Fitting a minibinder to a YbaK domain

The surface this binder covers is a mixed one, with positively charged arginines and lysines lying beside oily phenylalanine rings. It belongs to a YbaK/aminoacyl-tRNA synthetase-associated domain-containing protein from Pseudomonadota. All the structures and binding effects described here are predicted by computer, and none has been measured.

The target sequence: MAADVFDQLVALLNDAKAKFRVIEHEAEGRSEAISAIRGNRPDQAAKAMVLDVRGGGAGKRHVLAILPGNRKLDFTAVANLFEARKCGFASPDTAQELTGCVMGSVPPFSLNPALAIVVEEDLLGNDTLFFNAGRLDRSMELDTKDWLAVARPRIAKIAA

The starting minibinder, 73 residues long: QQEPTDENRELARREIREELKPFVPPERQEVLVRELMPVFVRNVRRKGKPYTENYIEEEAANAVAKYLEKKLN

In silico complex, binder last:
């Protein structure tokens, strides 16, 4: 049995000598509610959403979009970034297959080479980021520079 | 000044229906198509671009994606 996503993240971050801490809490996956439970500002939350980009020269691709928890996606901007005709959410089944996570627990890391990763540049103004770490009852606070070094996302303007 | 034609609207309805399928049970799909069509019309009217099939399909998909984003948050 493969290690669960939370255990994989802990191992990955320890191997990178990243500055992080684990936060245990009651199960919660909704962005504003979990920020209140964790005690962080909503704009410190790294909200991860699994998207489909389709059409044009890109064909069909999957993208993990990361943005501040209090922001909404600009779906046209994401489509343009990937030279696609349109952008929407991946189905729940596809998202779970790609990430190994239930909705609300997807961390801001792509552990699957089929899943491209992009971050809204405004998130990078935070010293640390907060996110659910592969479980609805486990979160992390992680140094932003360490997150960038480990996750290596494409940086763009994808928030509305 | 240009309004979407009946053909533009029919294409948009088909696209909205297709985008909703993985997320919405069949009995709810037509209600949501009706609810999202005014959103689609408002958006294409505001942007004022020519009504190509690609533009219609893109804006229909955007209407569904924004609806789903509100449901997921």
């Amino acid at each position: 049995m493969a290690a669960d996503v939370f255990d994989q993240l802990v191992a990955l971050l320890n191997d990178a000598k990243a500055k992080f801490r684990v936060i245990e809490h009651e199960a919660e996956g909704r962005s504003e509610a979990i920020s209140a439970i964790r005690g962080n500002r909503p704009d410190q939350a790294a909200k991860a959403m699994v998207l489909d980009v389709r059409g044009g020269g890109a064909g069909k691709r999957h993208v993990l979009a990361i943005l501040p928890g209090n922001r909404k996606l600009d779906f046209t901007a994401v489509a343009n970034l990937f030279e696609a005709r349109k952008c929407g959410f991946a189905s729940p089944d596809t998202a779970q297959e790609l990430t190994g996570c239930v909705m609300g627990s997807v961390p801001p890391f792509s552990l699957n080479p089929a899943l491209a990763i992009v971050v809204e540049e405004d998130l990078l103004g935070n010293d640390t980021l907060f996110f659910n770490a592969g479980r609805l009852d486990r979160s992390m606070e992680l140094d932003t520079k360490d997150w960038l070094a480990v996750a290596r996302p494409r940086i763009a303007k994808i928030a509305a | 000044q240009q309004e979407p034609t009946d053909e533009n609207r029919e294409l948009a309805r088909r696209e909205i229906r297709e985008e909703l399928k993985p997320f919405v049970p069949p009995e709810r799909q037509e209600v949501l198509v009706r609810e999202l069509m005014p959103v689609f019309v408002r958006n294409v009217r505001r942007k004022g671009k020519p009504y190509t099939e690609n533009y219609i399909e893109e804006e229909a998909a955007n209407a569904v994606a924004k609806y789903l984003e509100k449901k997921l948050n």

In the starting model, the binder's first helix reaches the target's R54 and K86, and the loop after it rests F23 against target residues 89 to 92. The third helix runs past the target's R85, F75 and F89. Each step edits the running best, which is initially this design.

What happens with E15→Q/E19→Q/E57→D/A65→R? Predicted affinity falls sharply, and no reliable bound structure emerges. The binder's E15 and E19 had formed salt bridges with the target's K86, E19 also with R54, and E57 with R85. Glutamine removes the charge, aspartate shortens the reach, and arginine puts bulk where the binder's small A65 met the target's F75. Any of these could be responsible.

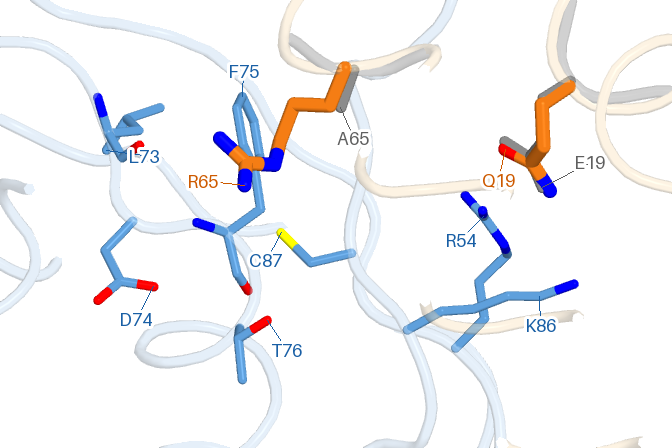
A65→R and E19→Q on the starting pose near target R54, F75 and K86, with old side chains gray, new ones orange and target residues blue. Only one of the repeated predictions is pictured each time, with dashes for its possible hydrogen bonds; the discussion ignores those that don't recur across predictions.

How does E15→M/N54→G/E57→R/E69→L fare? It ranks far lower, with no dependable placement on the target. The binder's N54 and E57 both lay against the target's R85, and the edits strip one side chain and give the other a charge likely to repel. E15 can no longer pair with the target's K86, and E69, which lay against the target's K72, F75 and F89, also loses its charge.

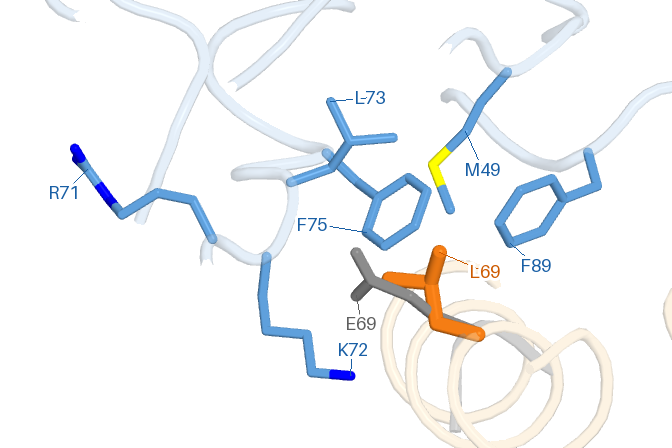
E69→L on the starting pose, among target K72, L73, F75 and F89.

What about E19→N/P22→H/A65→N/L72→I? This is expected to be a much weaker binder. N19 gives up the salt bridges to the target's R54 and K86, while the binder's N62, K66 and E69 lose contacts with the target's T76 or F75. There are gains: H22 settles against the target's S91, N65 hydrogen bonds to the backbone of C87, and I72 reaches M103 as well as F89. These apparently do not make up for the losses.

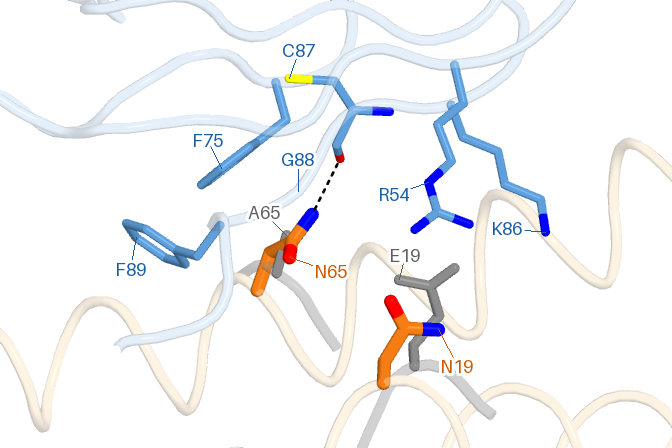
A65→N and E19→N with target R54, F75, K86 and C87.

What does E57→I do alone? Predicted affinity is far lower, and the model cannot settle on a complex. The glutamate, in the third helix, paired with the target's R85, whereas isoleucine offers that arginine no polar partner. This suggests that the salt bridge helps anchor the helix.

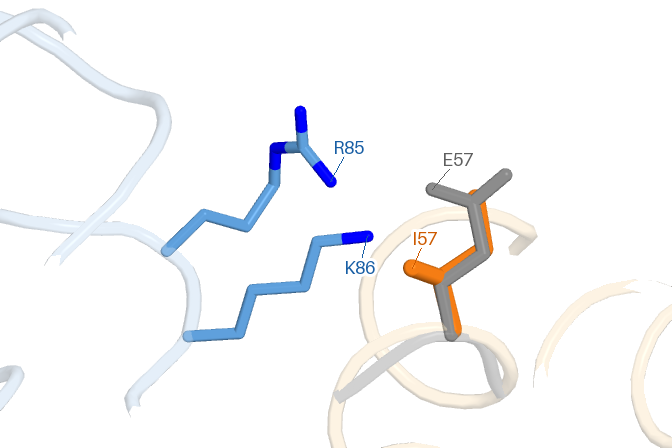
E57→I on the starting pose, beside target R85 and K86.

Where does E19→R/A61→S/A65→I/E69→D land? Far below the running best, without a trustworthy binding position. Arginine brings positive charge to the spot that faced the target's R54 and K86. The two alanines, which lay against the target's K86 and F75, grow larger, and residue 69 keeps its charge but gets shorter. Repulsion, crowding and lost reach are all plausible, and this step cannot separate them.

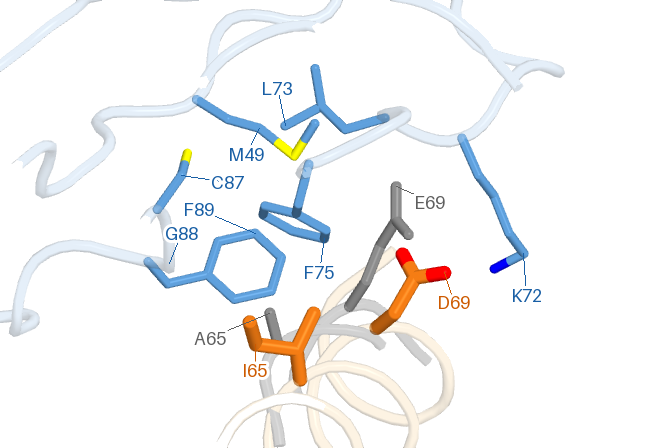
E69→D and A65→I near target K72, L73, F75 and F89.

And E69→L by itself? Predicted affinity drops steeply, leaving the bound arrangement uncertain. Besides lying against the target's K72, F75 and F89, this third-helix glutamate made a hydrogen bond to the backbone of the target's L73. Leucine could suit the rings, but its side chain cannot accept a hydrogen bond, so the site probably needs a polar tip.

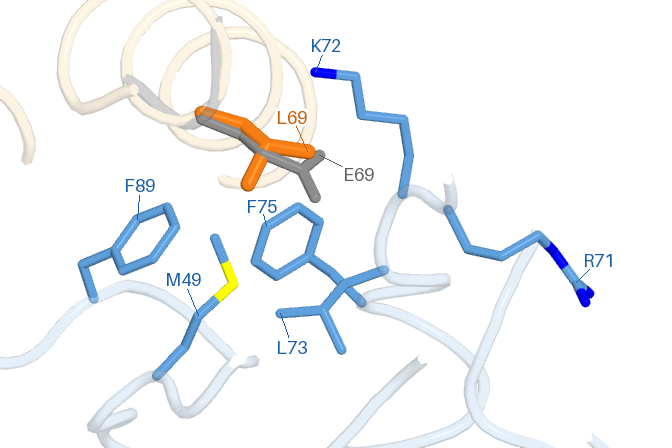
E69→L on the starting pose, next to target K72, L73 and F89.

What comes of L72→G? The design ranks much lower and has no convincing docked structure. The leucine, at the end of the third helix, covered part of the target's F89. Glycine leaves no side chain to do that and also tends to loosen a helix, so both packing and shape may suffer.

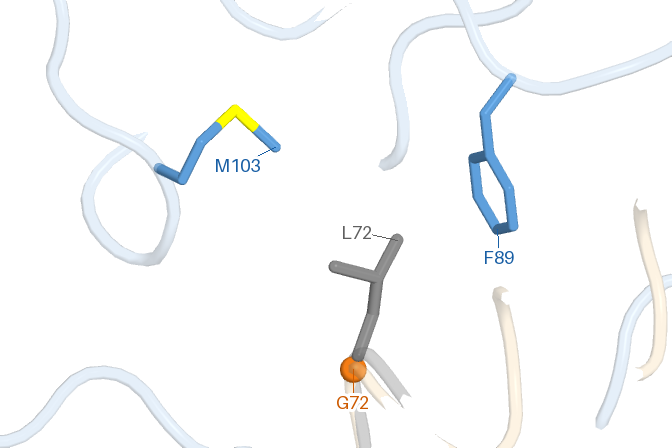
L72→G with target F89 and M103.

How about E69→P? A far weaker binder is expected, and its placement is unresolved. Like leucine, proline lacks the polar tip that presumably held the backbone of the target's L73. It also interrupts a helix's own hydrogen bonds, which could distort the stretch facing the target's F89.

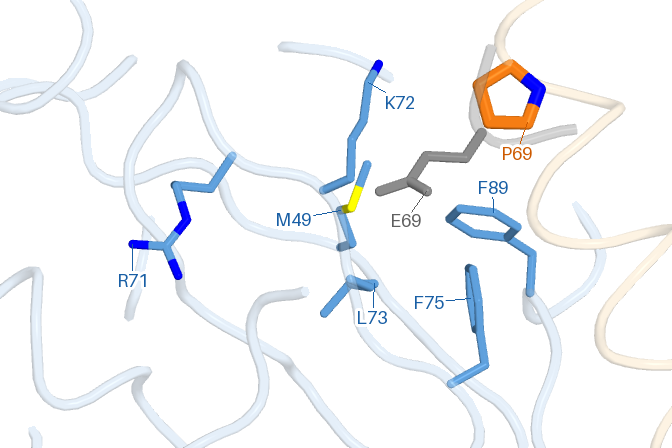
E69→P on the starting pose, near target K72, L73 and F89.

What is the effect of N73→F? Predicted affinity rises, and this becomes the running best. The asparagine at the binder's tip only grazed the target's R30. Phenylalanine nestles against the target's M49, F89 and M103, and its backbone hydrogen bonds to that of the target's S31. Burying a ring among these oily side chains is the likely benefit. Elsewhere, the binder's N54 gains a hydrogen bond to the target's R85, and F23 slips off the target's A90.

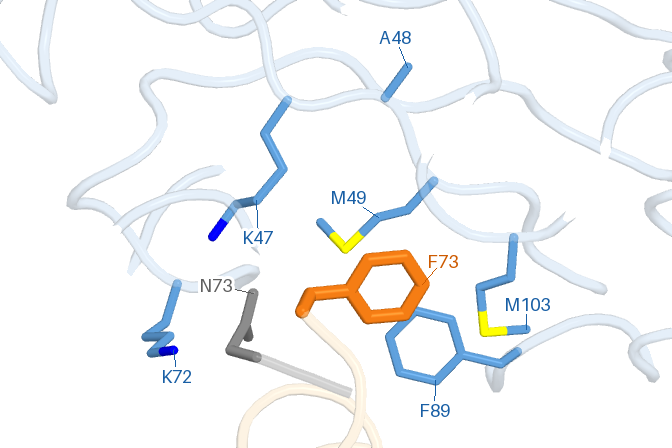
N73→F with target M49, F89 and M103.

With F73 in place, what does K47→Y on the binder do? It ranks lower. The lysine, in the second helix, only brushed the target's T76, and tyrosine finds no lasting contact. So small a change in contacts does not explain the decline.

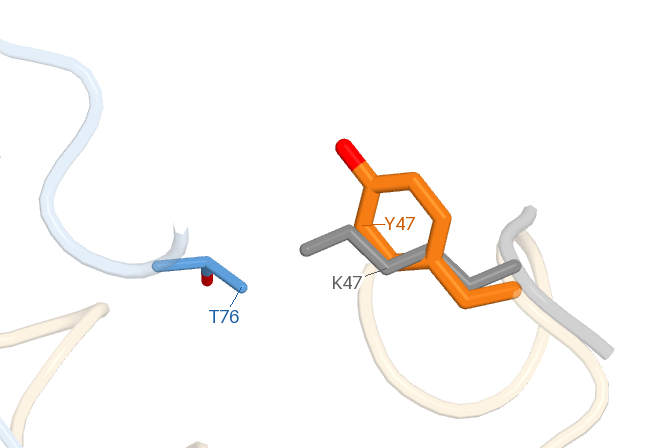
The binder's K47→Y and the target's T76.

What if the edits are F23→V/K47→Y/E69→Q/K71→R? Predicted affinity is much lower. The binder's F23 lay firmly against the target's F89, S91 and P92, which the smaller valine merely skims. Q69 keeps the glutamate's contacts, including the hydrogen bond, while Y47 and R71 make no stable ones. The binder's L72 leaves the target's M103, though E19 regains its salt bridge to K86. Losing the ring is a plausible cause, but Y47 already carries a predicted cost, and the lost charge at 69 may matter too.

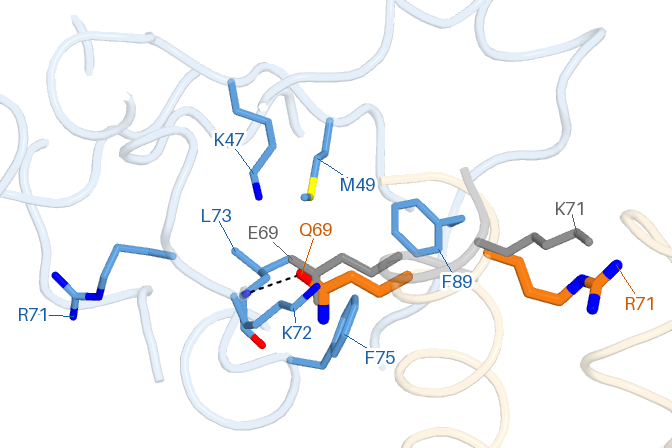
E69→Q and K71→R with target K47, K72, L73 and F89.

How does R45→L/R46→A/V64→A/K70→A turn out? This design is expected to be a stronger binder, and all four edits join the running best. Positions 45 and 46 in the second helix and 64 in the third have no persistent target contact before or after, and 70 stays at the fringe, near the target's K72. The binder's E69, however, gains a salt bridge to the target's K47 and contact with M49 while leaving F75, and N54 loses its hydrogen bond to R85. Shedding positive charge may ease the approach to a positive surface, but no edit can be credited individually.

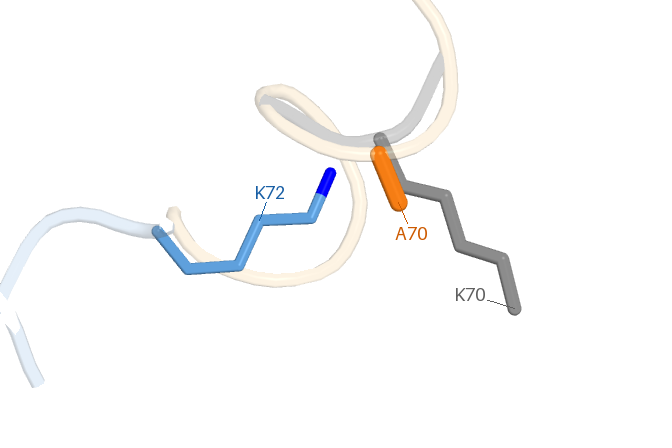
K70→A beside target K72.

What follows from E15→Q/P22→Y/A65→R/E69→L? Predicted affinity plunges, and no clear binding mode remains. The edits remove the charges that paired with the target's K86 and K47, replace the proline lying on its S91, and put a long side chain where alanine fitted against its F75 and F89. Given its earlier result alone, E69→L could be enough to account for this.

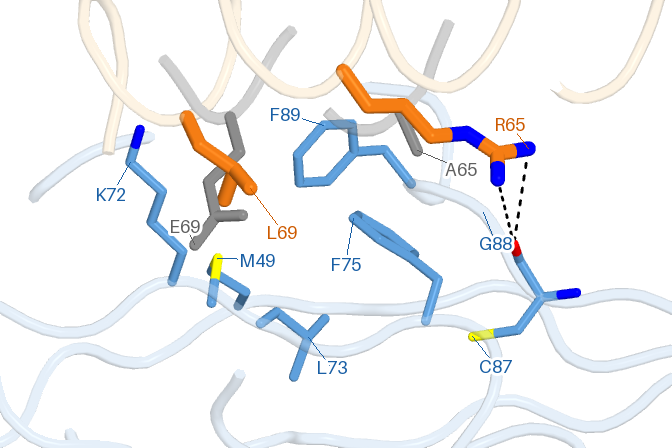
E69→L and A65→R near target M49, L73, F75 and F89.

What about P22→N/N62→D/L68→E/K71→R? The variant ranks far lower, with no reliable complex to inspect. The binder's P22 rested on the target's S91, N62 hydrogen bonded to T76, and K71 was only just in touch with R30. L68 covered the target's F89, and a charged glutamate is a poor match for that ring's face, although its share of the loss is unknown.

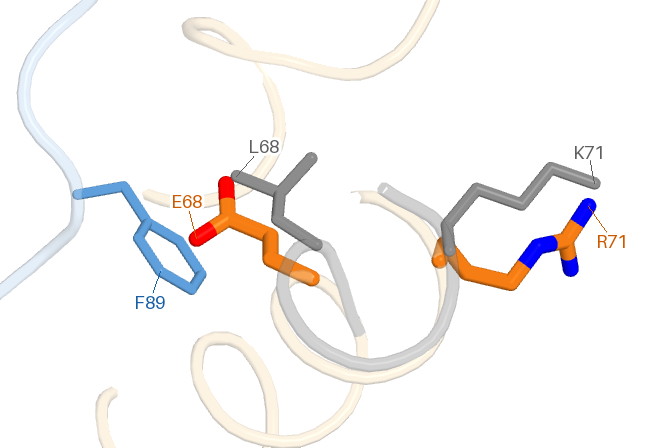
L68→E and K71→R with target F89.

Does V31→A make a difference? Predicted affinity is essentially unchanged, and the running best keeps its valine. Neither side chain at this second-helix position holds a contact with the target, which fits the flat result.

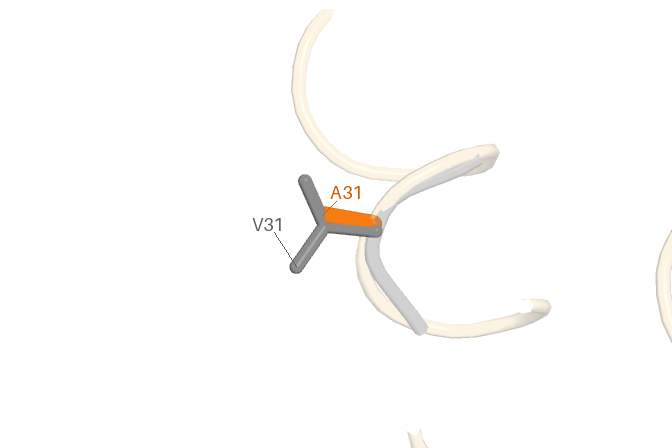
V31→A, with no target residue near enough to draw.

How does E15→Q/E57→N/A61→E/L72→V compare? It is expected to bind far more weakly, and its position on the target is uncertain. The binder loses the acids that paired with the target's K86 and R85, and shortens the leucine that reached M103. A new glutamate at 61, where alanine grazed the target's K86 and C87, does not rescue the design.

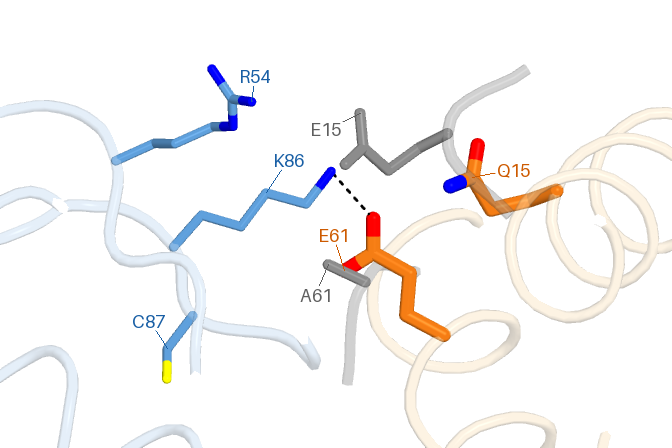
A61→E and E15→Q with target R54, K86 and C87.

The best design overall carries R45→L/R46→A/V64→A/K70→A/N73→F. It ranks far higher than the start, and its interface is predicted with confidence.

Its sequence: QQEPTDENRELARREIREELKPFVPPERQEVLVRELMPVFVRNVLAKGKPYTENYIEEEAANAAAKYLEAKLF

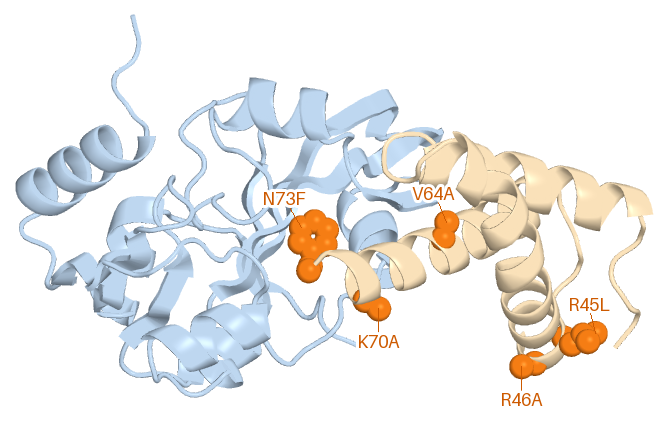
The final complex, with the target pale blue, the binder pale orange and side chains that differ from the start as orange spheres.

Against this target, the predictions favor acids facing the basic residues and nonpolar side chains covering the oily patch. Single edits support glutamate at binder position 57 for the target's R85, and at 69 for its L73 backbone, where the final design also reaches the target's K47. They likewise support leucine at 72 and phenylalanine at 73, which together cover the target's M49, F89 and M103.

The evidence is softer for positions changed only in groups. There the models favor keeping the binder's E15 and E19 opposite the target's K86 and R54, F23 and L68 on its F89, N62 at its T76, and a small A65 against its F75. Less positive charge around the interface may also help. The predictions argue against removing the paired acids, putting leucine or proline at 69, trimming the nonpolar contacts, or placing tyrosine at binder position 47.